# Side-chain recognition at the surface of a RiboL-PSP-HEPN protein

The target was a RiboL-PSP-HEPN domain-containing protein from Bacteroidota.

Target sequence: MEKYEQRLINLIKSAQEEYSDKYFIIAIPVFLGKKFVAYCSMKEDIELIIKYIDLLNEEVDDVIKSSLTYALISLYGKCFTDASKQKFPKLESKNLFEDKPELLLQHEFLMDLRHHFIAHRGETESEIGISYLIIPKEGDMNETQVRFSQLKQISFSKQQLNLLKELMLYIHNYLIEKIQKNGQKLHDDCFKIFDINTLKSMMINSVK

Starting minibinder sequence: MSKKEKVTEDVEKIFDRLARKYARIGDEQAVYDIFLFKENMLPKLSEERLEALKEALEEHEKEMNEYFGWTNDDD

A model of the two together, with the target as the first chain:
């Protein structure tokens, strides 16, 4: 509990530093703003994925490419993961992609990659390992060795990256609309429930 | 029992259900916010504002039950 209180204080302090002392900064109780926060968090994740796609279109070394791909798949899956494993509502793919079959195909492709890429060790399309012998054609058989080689990466073509970016831009626009609607609702609810004096009494004032 | 007392009791029942459900999924922030709100803010609200809060909480509970698959086992 004290760690959560300190985290909330730090967030409000950061907001106070971003906005001038001309503003009251008031934390909204989580039970009123849960959906708004979820959509905003998802929007930030989608924006980060778009940056990852842009970087993947550049020539980057294989370690960076692998890291960006793993992060992309993991962040995307968070938006659609079962809510019982997360503290926030999820996006519903049925509603989101209802008349968008090409986008739904890209969505299903990413979710299938997440299942295979993150969940499994062993032989998959993205992970194949072998052992092999190297034997000199001429010379001493004492120079034979057993070696290991593994193919562990998913590689996206430029065309695939463009399709994924179209998917992310579509979801981003959907989230903007949801944030605007839920933000207005949250604003209106707050002023129906609270007068200004009550709102001021909700301020966390523990900056030291 | 006055109207204000009745709506306060209804709001407290919703908060209690939500706190139990949030505790089950490990959302300590939500449980903490409910506790503090009940203790510090709820007594300050007029009857009209308590009715507005009740409506917002009913909508919130309905949405969260749908998203998380919760039931009201304590009915």
């Amino acid at each position: 509990m004290e760690k959560y209180e300190q985290r909330l204080i730090n967030l409000i302090k950061s907001a106070q530093e971003e906005y001038s002392d001309k503003y009251f900064i008031i934390a909204i109780p989580v039970f009123l703003g849960k959906k708004f926060v979820a959509y905003c968090s998802m929007k930030e994740d989608i924006e980060l994925i778009i940056k990852y796609i842009d970087l993947l279109n550049e020539e980057v070394d294989d370690v960076i490419k692998s890291s960006l791909t793993y992060a992309l798949i993991s962040l995307y899956g968070k938006c659609f993961t079962d809510a019982s494993k997360q503290k926030f509502p999820k996006l519903e793919s049925k509603n989101l992609f209802e008349d968008k079959p090409e986008l739904l195909l890209q969505h299903e492709f990413l979710m299938d990659l997440r299942h295979h890429f993150i969940a499994h060790r062993g032989e998959t399309e993205s992970e194949i390992g072998i052992s092999y012998l190297i034997i000199p054609k001429e010379g001493d058989m004492n120079e034979t060795q057993v070696r290991f080689s593994q193919l562990k990466q998913i590689s996206f073509s430029k065309q695939q990256l463009n399709l994924l970016k179209e998917l992310m831009l579509y979801i981003h626009n959907y989230l903007i609309e949801k944030i605007q609607k839920n933000g207005q609702k949250l604003h209106d609810d707050c002023f129906k429930i609270f007068d200004i004096n009550t709102l001021k009494s909700m301020m966390i004032n523990s900056v030291k | 029992m006055s109207k204000k007392e009745k709506v306060t009791e209804d709001v407290e029942k919703i908060f209690d259900r939500l706190a139990r459900k949030y505790a089950r999924i490990g959302d300590e922030q939500a449980v903490y916010d409910i506790f503090l709100f009940k203790e510090n803010m709820l007594p300050k609200l007029s009857e009209e504002r308590l009715e507005a809060l009740k409506e917002a909480l009913e909508e919130h509970e309905k949405e969260m039950n749908e998203y998380f698959g919760w039931t009201n086992d304590d009915d």

All structures and binding outcomes described here were computational predictions, and none was measured.

## Around the target's Phe31 and Lys34

The first trial combined p.Phe15Met and p.Tyr22Phe in the binder's first helix, where Phe15 lay against the target's Phe31 and Tyr22 against its Lys34. The double mutant was predicted to bind more weakly, so the starting design remained the baseline. Both new side chains kept the same partners, although the binder's His60 lost its packing against Phe31. Giving up an aromatic ring at position 15 or a hydroxyl at position 22 could have been costly, but the trial did not separate them.

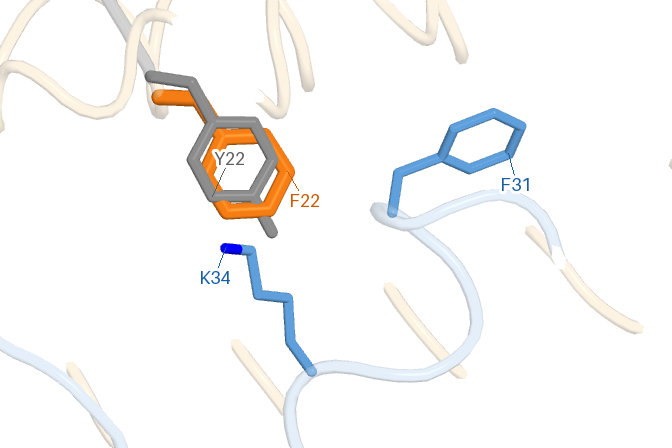
The binder's p.Tyr22Phe mutation near the target's Phe31 and Lys34, with the old side chain in gray, the new one in orange and target residues in blue. Here and below, any dashes link polar atoms that lie close in one sampled model; the text counts only contacts that most of the models share.

In the third helix, p.His60Leu replaced a histidine that leaned on the target's Phe31 and Lys34 and hydrogen-bonded to the Phe31 backbone. This design was predicted to bind more tightly and became the baseline. Leu60 only grazed Phe31, but farther along the helix, Met64 and Tyr67 gained contact with the target's Phe88, and Tyr67 also reached its Lys90. The benefit may have come from how the helix settled, or from no longer having to strip water from a polar ring.

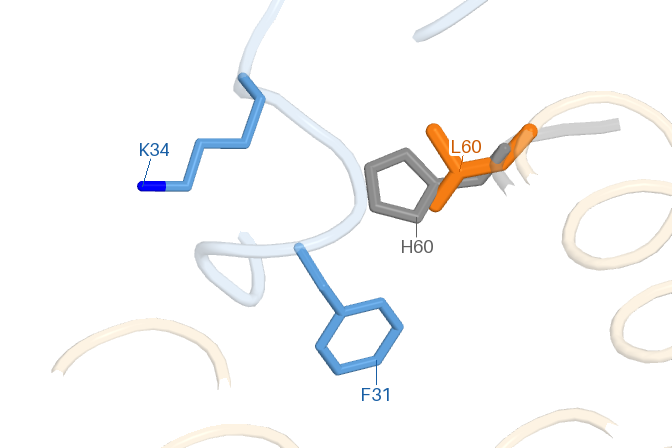
The binder's p.His60Leu mutation beside the target's Phe31 and Lys34.

## Around the target's Phe194

The mutation p.Leu45Val shortened a residue in the loop between the binder's second and third helices, where leucine rested on the target's Phe194. Predicted binding weakened, and leucine stayed. Val45 touched both Ile193 and Phe194 of the target, while the binder's Ala52 lost contact with Ile193. Valine branches closer to the backbone and may have suited the loop less well, though the contacts offered no clear explanation.

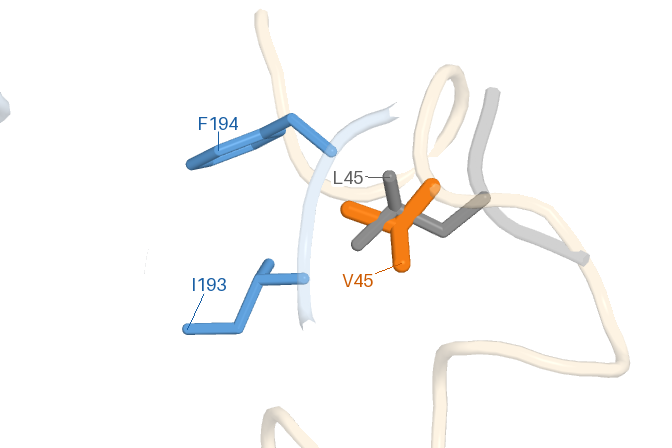
The binder's p.Leu45Val mutation with the target's Ile193 and Phe194.

Next, p.Phe37Ile removed a ring from the binder's second helix that contacted the target's Pro29, Phe31 and Phe194. The variant was predicted to bind far more weakly and was discarded. No reliable bound arrangement emerged, so its contacts could not be described. Isoleucine is also hydrophobic, which suggested that the site needed the reach and flat face of phenylalanine to bridge the target's rings.

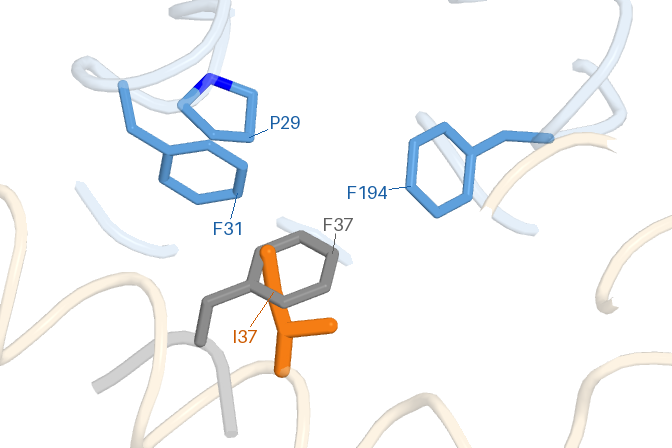
The binder's p.Phe37Ile mutation with the target's Pro29, Phe31 and Phe194.

## Along the binder's third helix

One trial paired p.Glu59Tyr with p.Phe68Val. The binder's Glu59 formed a salt bridge with the target's Lys185, though it also lay near the like-charged Asp189, and its Phe68 rested on the target's Phe88. Together the mutations were predicted to weaken binding, and neither was kept. Tyr59 lay against Lys185 without a charge to pair with it, Val68 made no lasting contact, and the binder's Met64 also left Phe88. Losing either the salt bridge or the packing could have accounted for the result.

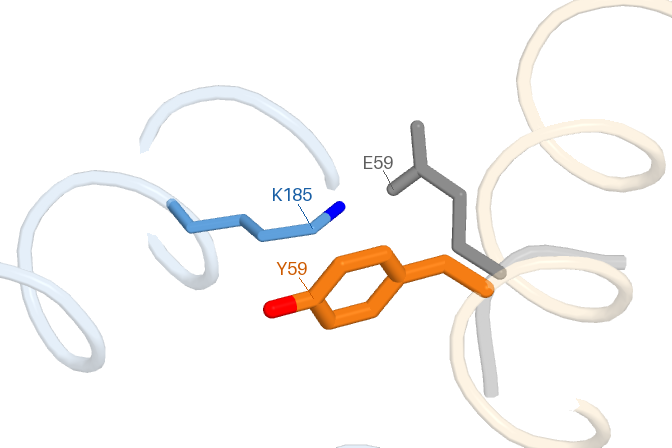
The binder's p.Glu59Tyr mutation next to the target's Lys185.

## From the target's Met202 to its Val30

With p.Met41Ile, the second helix lost a methionine that touched the target's Met202. Tighter binding was predicted, making this the new baseline. Ile41 held on to Met202 and also reached the target's Phe194, while the binder's Lys44 gained a hydrogen bond to the target's Ser201. The branched, less flexible side chain probably fitted this hydrophobic patch more snugly.

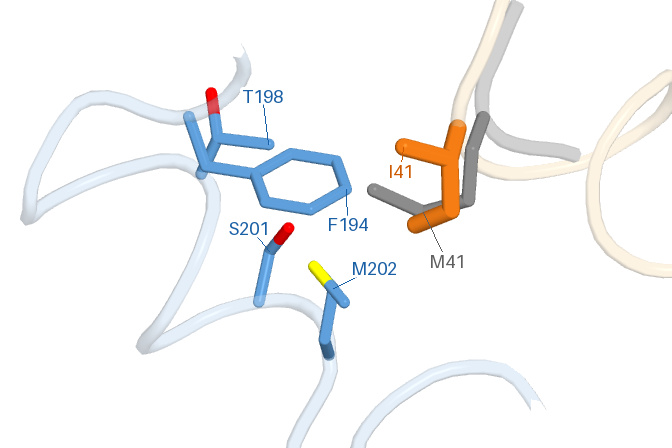
The binder's p.Met41Ile mutation among the target's Phe194, Thr198, Ser201 and Met202.

The following trial introduced p.Asp33Ser and p.Arg49Gly. In the second helix, Asp33 touched the target's Pro29 and Val30 and hydrogen-bonded to the Val30 backbone. In the third, Arg49 hydrogen-bonded to the target's backbone at Phe191 and Lys192 and lay across Lys192, Ile193 and Asp195. The pair was predicted to bind more tightly, and both mutations entered the baseline.

Ser33 stayed against Val30 but bonded to the backbone of the target's Phe31. Gly49 merely brushed Lys192 and Ile193, and the binder's Leu45 gained contact with Ile193. Removing charges from beside hydrophobic surface may have lowered the cost of shedding water, but neither mutation could be credited alone.

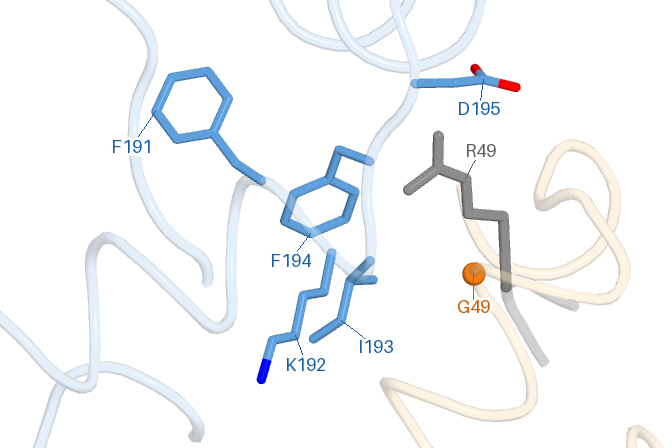
The binder's p.Arg49Gly mutation beside the target's Phe191, Lys192, Ile193, Phe194 and Asp195.

## The target's N terminus and its Asp189–Ile193 surface

In the second helix, p.Tyr32Arg exchanged a tyrosine that sat against the target's Met1 and hydrogen-bonded to its Glu5. Predicted binding was about the same, and the baseline stood. Arg32 formed a salt bridge with Glu5 but no longer packed against Met1, so the gain and loss may have canceled.

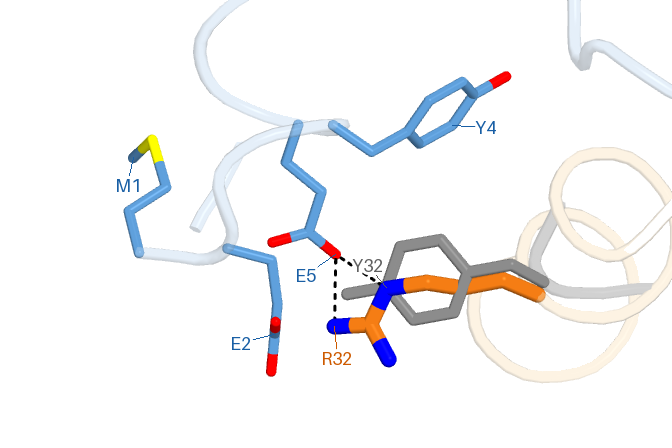
The binder's p.Tyr32Arg mutation near the target's Met1, Glu2, Tyr4 and Glu5.

Then came p.Leu36Lys with p.Ala56Val. Leu36, in the second helix, had no persistent partner, and Ala56, in the third, only skimmed the target's Leu32, Asp189 and Ile193. The design was predicted to bind about as tightly as the baseline and was set aside. Lys36 made only glancing contact with the target's Glu5, whereas Val56 packed against Asp189 and Ile193. Neither contact appeared to add much.

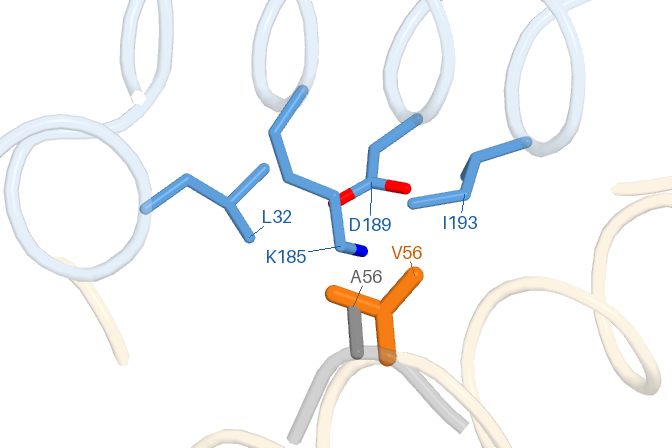
The binder's p.Ala56Val mutation with the target's Leu32, Lys185, Asp189 and Ile193.

Near the start of the second helix, p.Glu28Ile replaced a glutamate that scarcely reached the target's Met1. The binding prediction hardly moved, and glutamate was retained. Ile28 was just as marginal, probably lying too far out for its hydrophobic surface to matter.

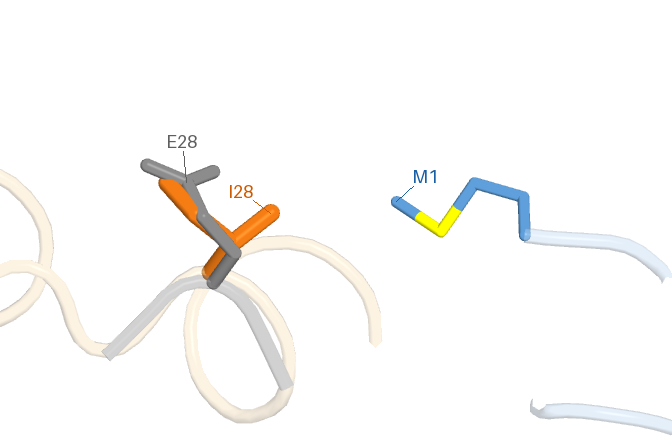
The binder's p.Glu28Ile mutation near the target's Met1.

## The third helix opposite the target's Ile193, Lys35 and Phe88

Another trial joined p.Ala56Val to p.Glu63Asp, altering the alanine that skimmed the target's Leu32, Asp189 and Ile193 and a glutamate salt-bridged to its Lys35. No appreciable change in binding was predicted, so neither was adopted. Val56 again met Asp189 and Ile193, and Asp63 preserved the salt bridge, perhaps because the flexible lysine could accommodate a shorter partner.

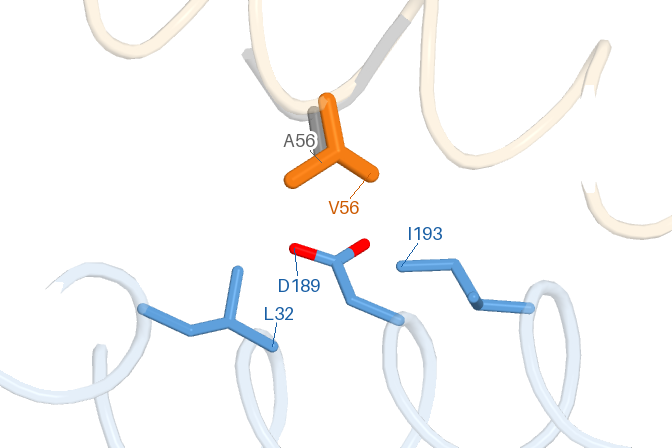
The binder's p.Ala56Val mutation facing the target's Leu32, Asp189 and Ile193.

The same lightly engaged alanine was changed in a trial of p.Ala56Val with p.Tyr67Ala, which removed a ring lying against the target's Phe88 and Glu92. Predicted binding again stayed level, and the baseline was unchanged. Val56 made the same contacts as before, while Ala67 still touched Phe88 but not Glu92. Either the ring contributed little, or the valine offset its loss.

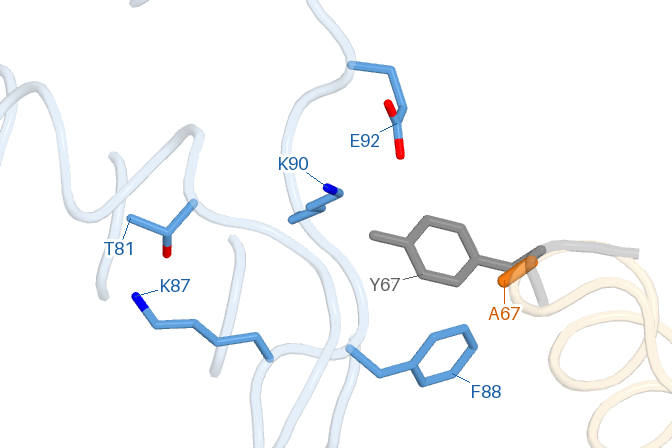
The binder's p.Tyr67Ala mutation near the target's Thr81, Lys87, Phe88, Lys90 and Glu92.

Tested alone, p.Ala56Val enlarged the side chain that skimmed the target's Leu32, Asp189 and Ile193. It was predicted to bind much as the baseline did and was not retained. Valine's packing against Asp189 and Ile193 thus brought no evident benefit, possibly because covering a charged group offset the hydrophobic gain. This made it less likely that valine had masked substantial losses from its companion mutations.

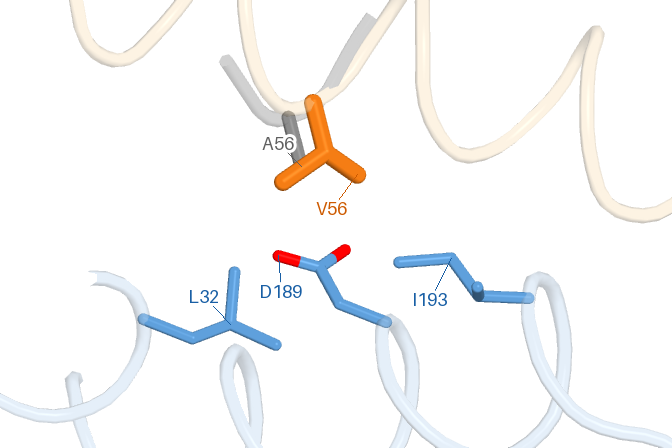
The binder's p.Ala56Val mutation alone, with the target's Leu32, Asp189 and Ile193.

## The second helix and the target's Phe31 and Lys35

The mutations p.Phe37Tyr and p.Asn40Tyr were tried together. The binder's Phe37 spanned the target's Pro29, Phe31 and Phe194, while its Asn40 just brushed the target's Asn205. This design was predicted to bind much more weakly and was dropped. Tyr37 kept the same partners and Tyr40 found no stable one, so the contacts did not explain the size of the loss. A hydroxyl buried in a hydrophobic site was a plausible cause, consistent with the sensitivity of position 37 to isoleucine, but an effect of Tyr40 could not be excluded.

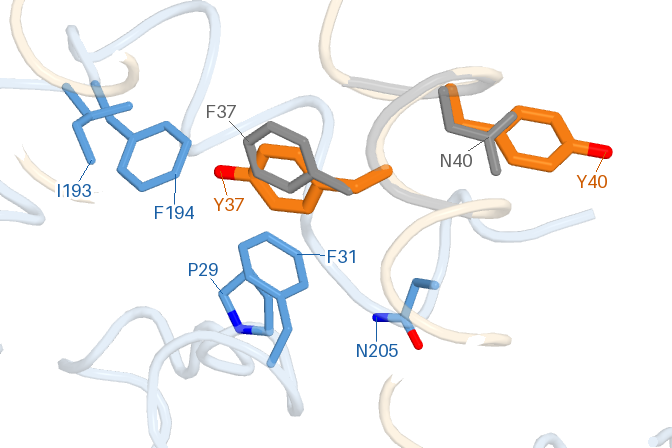
The binder's p.Phe37Tyr and p.Asn40Tyr mutations with the target's Pro29, Phe31, Ile193, Phe194 and Asn205.

Toward the end of the second helix, p.Pro43Gly replaced a proline with no regular target contact. Binding was predicted to be essentially unchanged, and proline remained. Glycine likewise found no partner, and its added flexibility apparently mattered little.

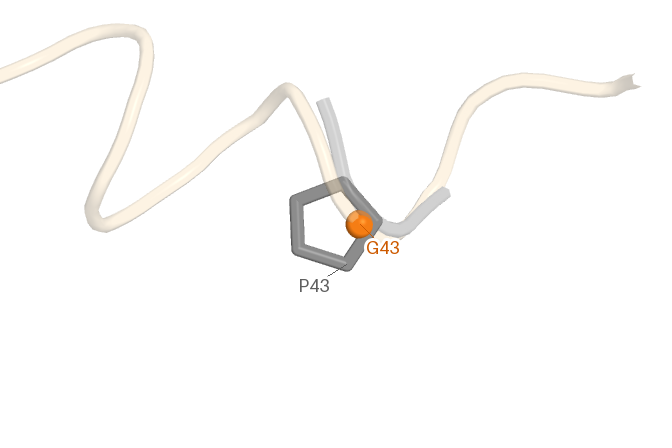
The binder's p.Pro43Gly mutation, with no target residue close enough to be drawn.

In the same helix, p.Ile34Leu altered a side chain resting on the target's Phe31. The variant was predicted to bind about equally well and did not replace the baseline. Leu34 kept that contact, and the binder's Ser33 gained a hydrogen bond to the backbone of the target's Val30. Hydrophobic bulk seemed to matter more here than the position of the branch.

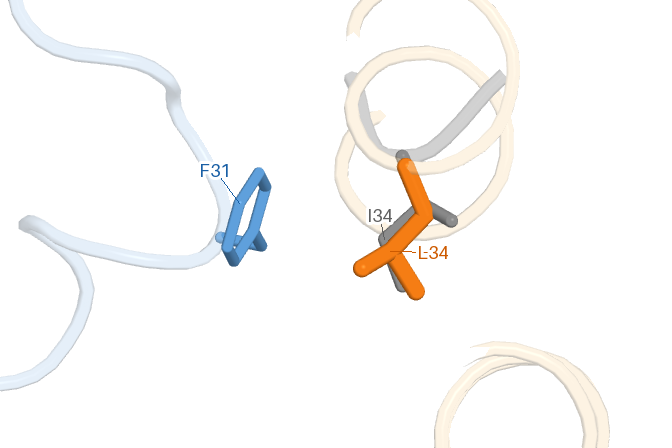
The binder's p.Ile34Leu mutation against the target's Phe31.

On its own, p.Glu63Asp shortened the third-helix acid paired with the target's Lys35. Predicted binding held steady, and the baseline kept glutamate. Asp63 maintained the salt bridge, and the binder's Tyr67 gained contact with the target's Pro89. As in the earlier combination, either acid appeared able to serve the lysine.

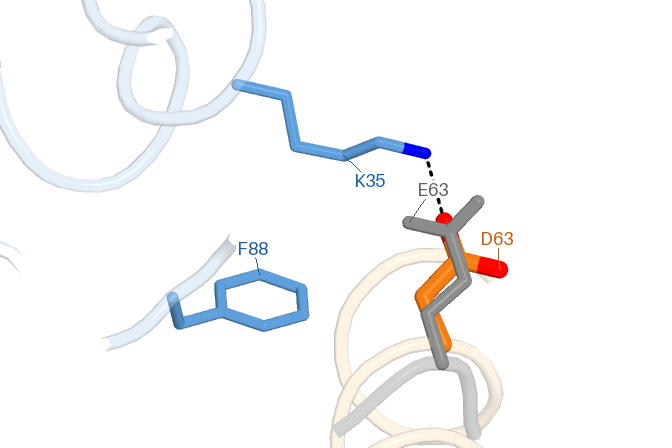
The binder's p.Glu63Asp mutation with the target's Lys35 and Phe88.

## The interface as a whole

The best design carried p.Asp33Ser, p.Met41Ile, p.Arg49Gly and p.His60Leu. It was predicted to bind far more tightly than the starting design, with a confidently modelled interface.

Final minibinder sequence: MSKKEKVTEDVEKIFDRLARKYARIGDEQAVYSIFLFKENILPKLSEEGLEALKEALEELEKEMNEYFGWTNDDD

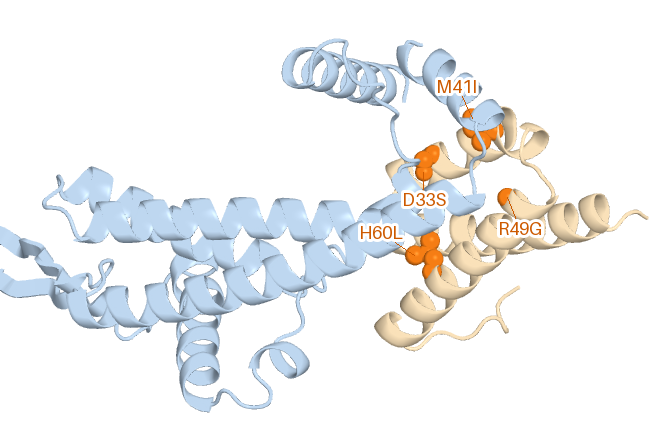
The whole final complex, with the target in pale blue, the binder in pale orange and the side chains that differ from the start as orange spheres.

The predictions favored a binder that covered the target's Pro29, Phe31, Ile193 and Phe194 with well-fitted hydrophobic side chains. The binder's Phe37 was central, joined by Phe15, Leu57 and either isoleucine or leucine at position 34. Isoleucine was preferred to methionine at 41, and leucine to valine at 45, with Ala52 and Leu53 covering the target's Ile193. Leucine was favored over histidine at 60, and small, uncharged residues at 33 and 49 were favored as a pair, despite the hydrogen bonds given up.

Around this core, the binder's Asp27, Glu59 and an acid at 63 paired with the target's Lys34, Lys185 and Lys35, respectively, while its Met64, Tyr67 and Phe68 covered the target's Phe88. The substitutions tried at binder positions 28, 32, 36, 43, 56 and 67 made little predicted difference. The predictions argued most strongly against isoleucine at 37 and against tyrosines at 37 and 40 together. They also disfavored Met15 with Phe22, and Tyr59 with Val68.